The target is bacteriohemerythrin from a Betaproteobacteria bacterium.

Target sequence: MDWIAWDDTLDTGHAGMDADHKELAELFNLLRDAVERGAGKAACAQVLDDIIRRAQTHFELEQRLMTQHRYPKAEQHAAEHAMLIGQALDYREGFDMDSATARSALMRFPEVWLAFHILFSDKELAAFLARTRDTPGEQ

Starting nanobody, numbered sequentially along the chain: EVQLVESGGGQVETGGSLRLSCQASGSSFPFQSDAWFRQRPGKEREFVATINLRGSYITYGSSVKGRFTISRDNAKSTVYLQMNSLKPEDTAVYYCYAFDFFGPSWGQGTQVTVSS

Computed backbone of the complex, before any changes:
């Protein structure tokens, strides 16, 4: 069984973002469990819909943080959010429980979607937020 | 890894139209999303539009909504940006952007110049 294990390499250092990422990882683990049990298309679709909804809420938090702190890369980061939602909707519309190849692709989606976004984009945002909190900008 | 090449840039009068193309190659990831960004003189890159592979989820930047249309032709691995009602403020280098399994990829950019 291949489960997403949350570990320190994925922590951004921002408590709100890290809590949301952990919740998303738990939903991805529910999806993998449902696929491996053969729970059927409707059950897997429900978990995927929950993932999409939770990701949208999480991205709204990040977009609010980026606006509040005037993050220089806010537009690129928000565009990545829109692209990630579009990818998830493509999976939701196109997944097929009758194919081992399609089931394998569905189980790999979380590693591409969540981990790469965190590693490349969210860690940079979290580092920026930490720096601006500690900046002597009241000079 | 996807490789992106933009084309269709050039000079046009205010109120005119241009169509940009972004040809993708080298990608085999089945759910690639694509976007256009632009960089106006002296400004940071800004989001213009994005489209998912199926064309069912499309988002525009507020400054271009209603004037620009993103579309794709998957048989040609090409994403388009139809730009109508162009304004001098639309003068920028336009970049194609894709996000796939290996992370983000940028094209080299194509210049659009809108004269008064």
């Amino acid at each position: 069984m291949d489960w997403i294990a949350w570990d320190d390499t994925l922590d951004t250092g921002h408590a709100g973002m890290d809590a949301d990422h952990k919740e998303l990882a738990e939903l991805f683990n529910l999806l993998r469990d449902a696929v491996e049990r053969g729970a059927g298309k409707a059950a897997c679709a429900q978990v995927l819909d929950d993932i999409i909804r939770r990701a949208q809420t999480h991205f709204e938090l990040e977009q609010r943080l980026m606006t509040q702190h005037r993050y220089p890369k806010a537009e690129q980061h928000a565009a990545e959010h829109a692209m990630l939602i579009g990818q998830a909707l493509d999976y939701r519309e196109g997944f097929d429980m009758d194919s081992a190849t399609a089931r394998s692709a569905l189980m790999r989606f979380p590693e591409v979607w969540l981990a790469f976004h965190i590693l490349f984009s969210d860690k940079e945002l979290a580092a920026f937020l930490a720096r601006t909190r500690d900046t002597p900008g009241e000079q | 890894e996807v490789q992106l090449v933009e084309s269709g840039g050039g000079q046009v009068e205010t109120g005119g139209s241009l169509r940009l193309s972004c040809q993708a190659s080298g990608s085999s990831f089945p759910f690639q999303s694509d976007a256009w960004f632009r960089q106006r003189p002296g400004k940071e890159r800004e989001f213009v539009a994005t489209i998912n592979l199926r064309g069912s989820y499309i988002t525009y930047g507020s400054s271009v909504k209603g004037r620009f249309t993103i579309s794709r032709d998957n048989a040609k691995s090409t994403v388009y940006l139809q730009m109508n009602s162009l304004k001098p403020e639309d003068t920028a280098v336009y970049y194609c952007y894709a996000f796939d399994f290996f992370g983000p990829s940028w094209g080299q950019g194509t210049q659009v110049t809108v004269s008064s």

All structures and outcomes described here are computed, and none rests on a binding measurement.

The first candidate changes S to D at position 33 (CDR1) and T to S at position 50 (CDR2). Its predicted affinity falls relative to the starting design, which remains the running best. Binder S33 hydrogen-bonds to the backbone of target M83. D33 loses that bond and brings a negative charge near target D90, a likely source of repulsion. Binder S50 keeps the M83 contact that T50 makes.

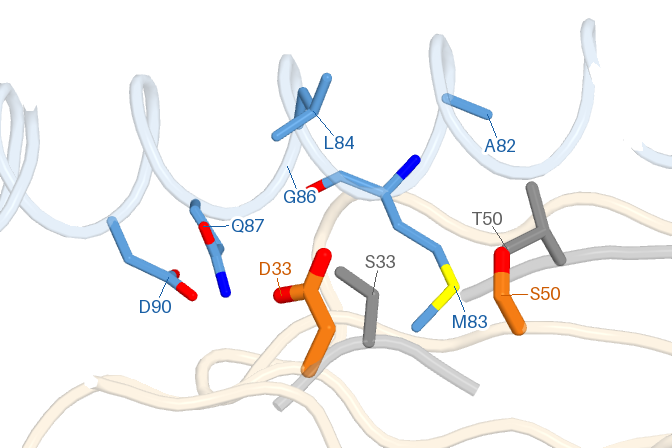
S to D at position 33 and T to S at position 50 near target M83, Q87 and D90, with old side chains gray, new ones orange and target residues blue. Each close-up shows one of several predicted models, with close polar atoms joined by dashes; the discussion ignores those that don't recur across predictions.

The next candidate alters CDR2: L to R at position 53, R to K at position 54 and Y to H at position 57. Per the model, the set probably impairs recognition severely, and it is dropped. Binder R53 retains the backbone hydrogen bond to target D90, whereas K54 gives up its own and forms a salt bridge with target E93. H57 no longer reaches target A82 or I85, and binder A35 loses target M83. The new ion pair appears not to offset these losses.

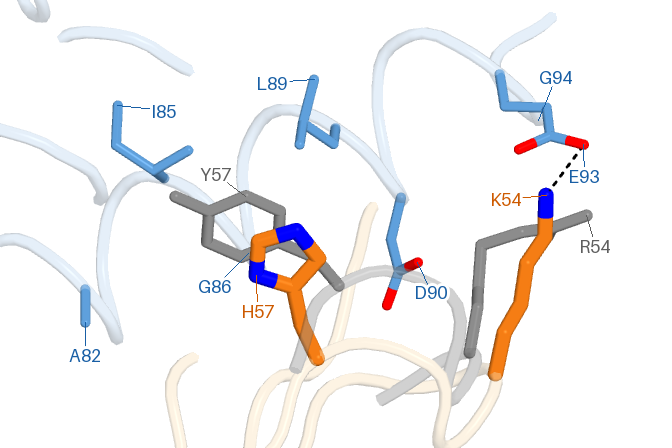
Y to H at position 57 and R to K at position 54, with target A82, I85, L89, D90 and E93.

Judged against the running best, L to F at position 53 with F to M at position 99 (CDR3) confers improved predicted binding, and this candidate becomes the running best. The contacts offer little explanation. Binder F53 makes the same backbone bond to target D90 as L53, while M99 has no stable partner in place of the contact between F99 and target L84.

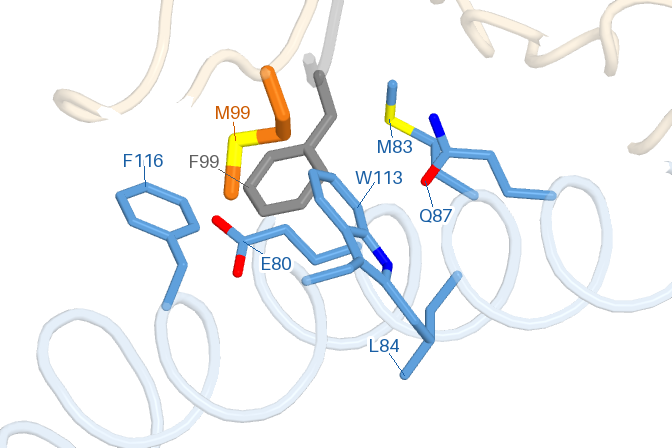
F to M at position 99, beside target M83, L84 and Q87.

For the variant with F to I at position 31 (CDR1) and F to L at position 53, predicted affinity falls, so neither is kept. Binder F31 lies against target D90 and Y91, and its backbone bonds to Q87. I31 touches Q87, Y91 and F109 but lacks the bond and the D90 contact. L53 keeps its backbone bond, although binder R54 loses the salt bridge it makes with target D90 in the running best. Either ring may matter.

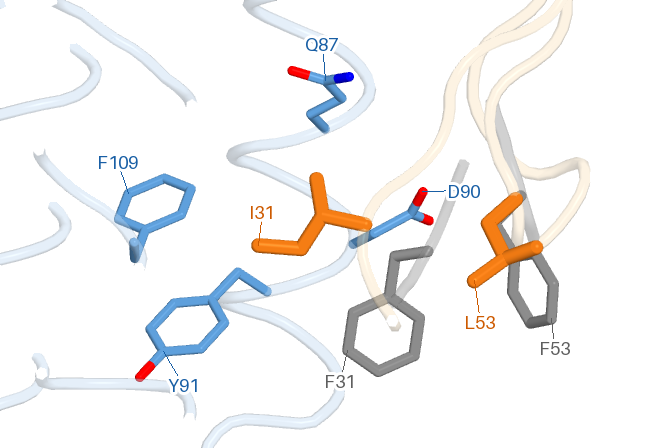
F to I at position 31 and F to L at position 53, with target Q87, D90, Y91 and F109.

Per the model, combining S to W at position 33, R to K at position 54 and Y to H at position 97 (CDR3) probably weakens recognition greatly, and the running best stands. Binder W33 spreads over target A82, M83, G86 and Q87, and H97 still meets M83. However, K54 has neither the backbone bond nor the salt bridge to target D90, binder F31 loses its bond to target Q87, and binder A35 leaves M83. The bulky indole may displace its neighbors.

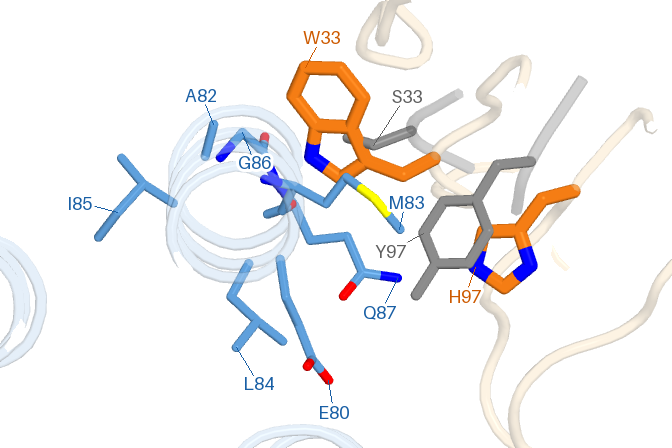
S to W at position 33 and Y to H at position 97, around target A82, M83, G86 and Q87.

N to G at position 52 (CDR2) with R to Q at position 54 confers greatly diminished predicted binding and is not carried forward. The binder's N52 rests on target G86 and hydrogen-bonds to D90, whereas glycine, with no side chain, only grazes D90. Q54 touches D90 without the backbone bond or salt bridge. Together the substitutions strip away much of the polar network around this aspartate, which plausibly explains the loss.

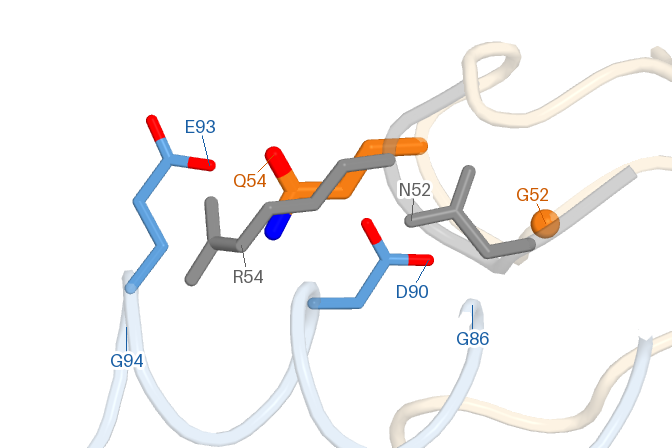
R to Q at position 54 and N to G at position 52, with target G86, D90 and E93.

With F to H at position 31 and Y to W at position 57, predicted affinity drops below that of the running best, which is retained. The smaller, more polar H31 only brushes target Q87 and gives up D90 and Y91. W57 covers target I85, G86 and L89 but not A82, and binder R54 loses its salt bridge. This second replacement of F31 again suggests a preference for a hydrophobic ring there.

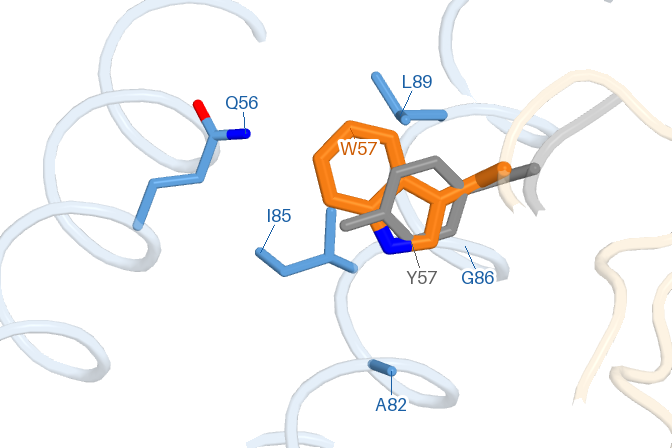
Y to W at position 57, beside target A82, I85, G86 and L89.

Per the model, S to Y at position 33 with R to N at position 54 probably impairs recognition severely, and both are discarded. The candidate cannot be placed reliably on the target, so no new contacts can be assigned. The original residues bond to target M83 and D90, and a large ring at binder position 33 may crowd the M83 site.

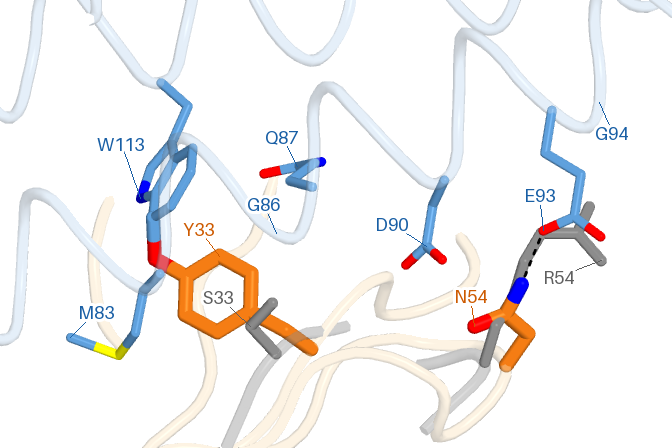
S to Y at position 33 and R to N at position 54, with target M83, Q87, D90 and E93.

Judged against the running best, A to D at position 35 (CDR1), Y to R at position 97 and A to V at position 98 (CDR3) confer much weaker predicted binding, and none is adopted. Binder A35 and Y97 both contact target M83, but D35 and R97 scarcely reach it, and binder S33 loses its bond to the M83 backbone. Position 98 has no stable target contact in either form. Charged groups seem ill suited to surrounding this nonpolar methionine.

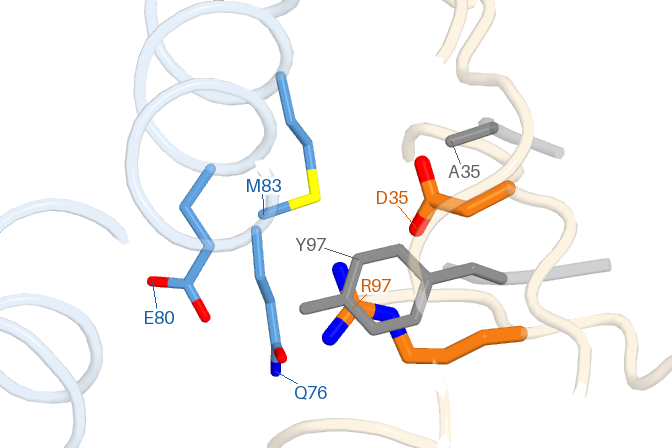
Y to R at position 97 and A to D at position 35, near target E80 and M83.

For T to S at position 50 with Y to F at position 57, predicted affinity stays about level, and the running best is unchanged. Binder F57 meets the same target residues as Y57 (A82, I85, G86 and L89), so the hydroxyl appears dispensable. S50 touches target M83 only lightly. The backbone bond to target Q87 passes from binder F31 to M99.

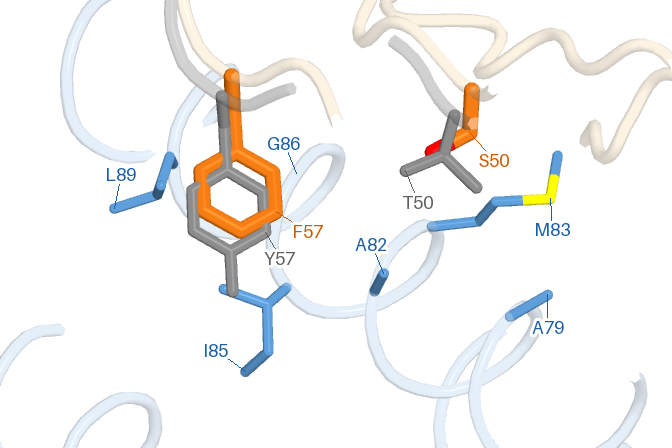
Y to F at position 57 and T to S at position 50, with target A82, M83, I85 and L89.

Per the model, F to L at position 29 (CDR1), Y to N at position 57 and F to Y at position 101 (CDR3) probably leave recognition intact, and the running best stays. Binder L29 reaches target V112, where F29 has no stable contact, and Y101 adds target R108 to the existing V112 contact. N57 retains only target G86. Gains and losses may cancel, or the ring at position 57 may contribute little.

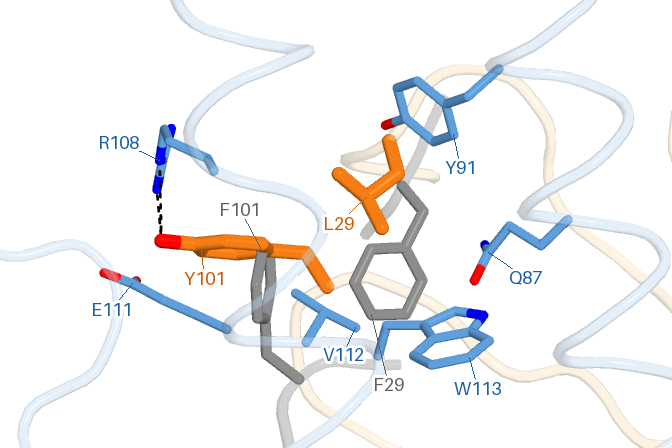
F to Y at position 101 and F to L at position 29, with target R108 and V112.

A to I at position 35, T to S at position 59 (CDR2) and G to A at position 103 (CDR3) together confer sharply diminished predicted binding and are set aside. No dependable binding arrangement emerges. In the running best, binder T59 and G103 only skim target A82 and F116, respectively, while A35 sits against M83. Crowding by the branched isoleucine is possible, although the substitutions cannot be separated.

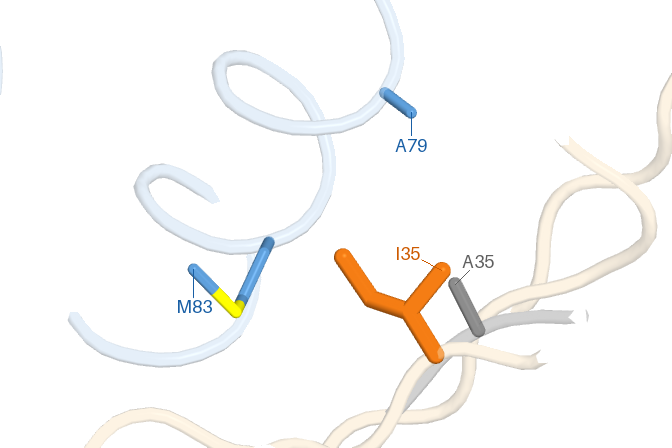
A to I at position 35, beside target A79 and M83.

For the variant with S to V at position 33, R to F at position 54 and F to A at position 101, predicted affinity rises, making it the running best. Binder V33 trades the hydrogen bond to target M83 for compact contact with M83 and Q87. F54 cannot form a salt bridge, but it preserves the backbone bond to target D90 and lies across D90, E93 and G94. A101 leaves target V112 and lightly touches Q87 and Y91. Elsewhere, binder F29, P30 and F37 gain target S104, Y91 and M83, respectively, while F31 loses its Q87 bond and A35 its M83 contact. A positive charge at position 54 thus appears unnecessary, despite the acidic surface opposite.

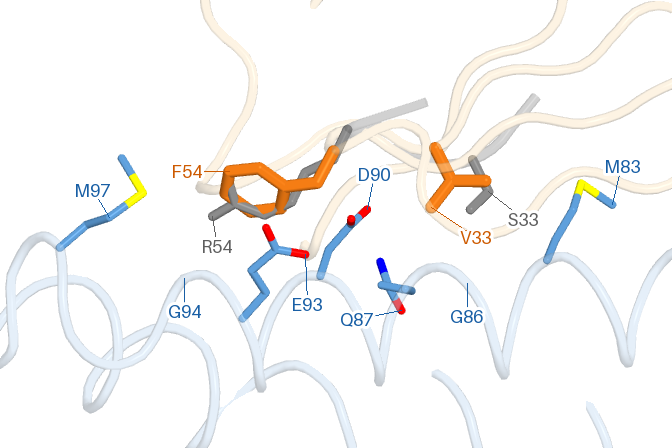
R to F at position 54 and S to V at position 33, with target M83, Q87, D90, E93 and G94.

Per the model, F to V at position 29 with Y to E at position 57 probably enhances recognition, and this candidate takes over as the running best. Both side chains touch less of the target: V29 keeps A105 but not T101 or S104, and E57 keeps I85, G86 and L89 but not A82. However, binder P30 gains a backbone bond to target Y91 and a contact with A102, and binder N52 bonds to the backbone of target G86. The smaller residues may let the loops settle more closely.

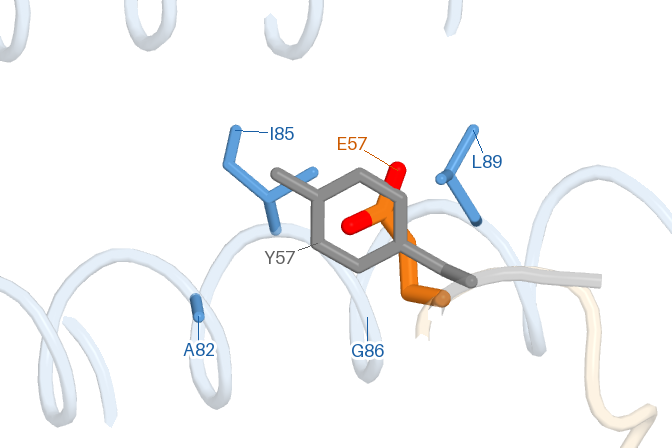
Y to E at position 57, beside target I85, G86 and L89.

Judged against the running best, F to G at position 54 with A to F at position 101 confers far weaker predicted binding, and both are rejected. Binder G54 keeps the backbone bond to target D90 but loses the ring's coverage of D90, E93 and G94. A101 by now contacts target A105 and F109, and F101 adds Q87, Y91 and a backbone bond to R108. Binder F31 regains its Q87 bond, but P30 loses target Y91, A102 and A105. The larger residue at position 101 may push CDR1 aside, compounding the loss at position 54.

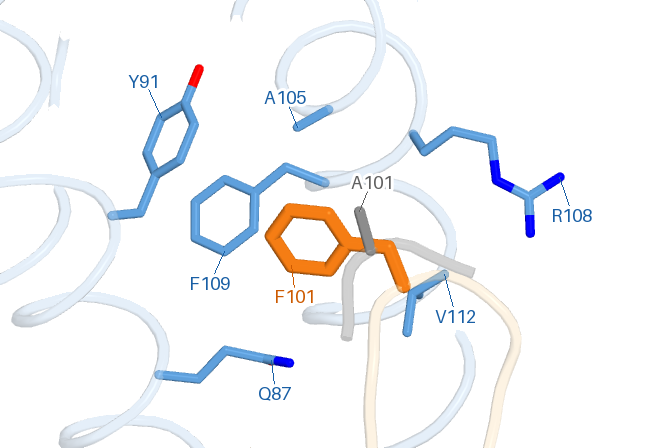
A to F at position 101, with target Y91, A105, R108 and F109.

The best design overall carries V29, V33, F53, F54, E57, M99 and A101. Its interface is modeled with confidence, and it is predicted to bind far better than the starting nanobody.

Final sequence: EVQLVESGGGQVETGGSLRLSCQASGSSVPFQVDAWFRQRPGKEREFVATINFFGSEITYGSSVKGRFTISRDNAKSTVYLQMNSLKPEDTAVYYCYAMDAFGPSWGQGTQVTVSS

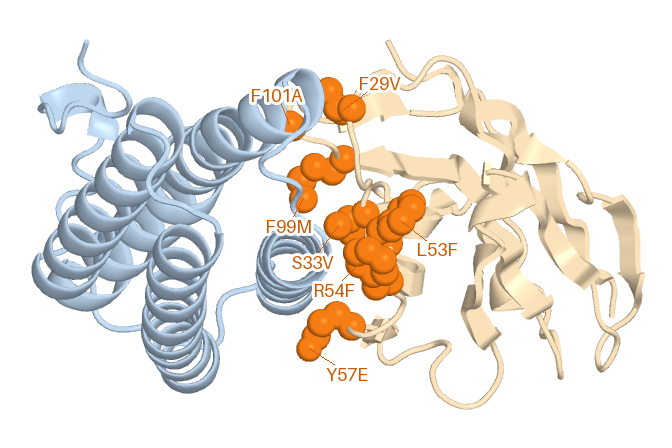
The final complex, with the target pale blue, the binder pale orange and side chains that differ from the start as orange spheres.

The predictions favor a binder that grips the target helix around M83 and D90, although every substitution was tested alongside others and individual roles are inferred. At target D90, they favor hydrogen bonds from binder N52 and the backbone at positions 53 and 54, with phenylalanine at both positions and at position 31, next to target Y91. Around target M83, they favor uncharged residues: a compact valine at binder position 33, alanine at 35, tyrosine at 97 and methionine at 99. Small side chains at binder positions 29 and 101 suit the final arrangement near target A105, while position 57 accepts aromatic or polar residues. The predictions disfavor large rings at position 33, bulk at 35, charges around target M83, and glycine at 52 or small or polar replacements at 54 that loosen the hold on target D90.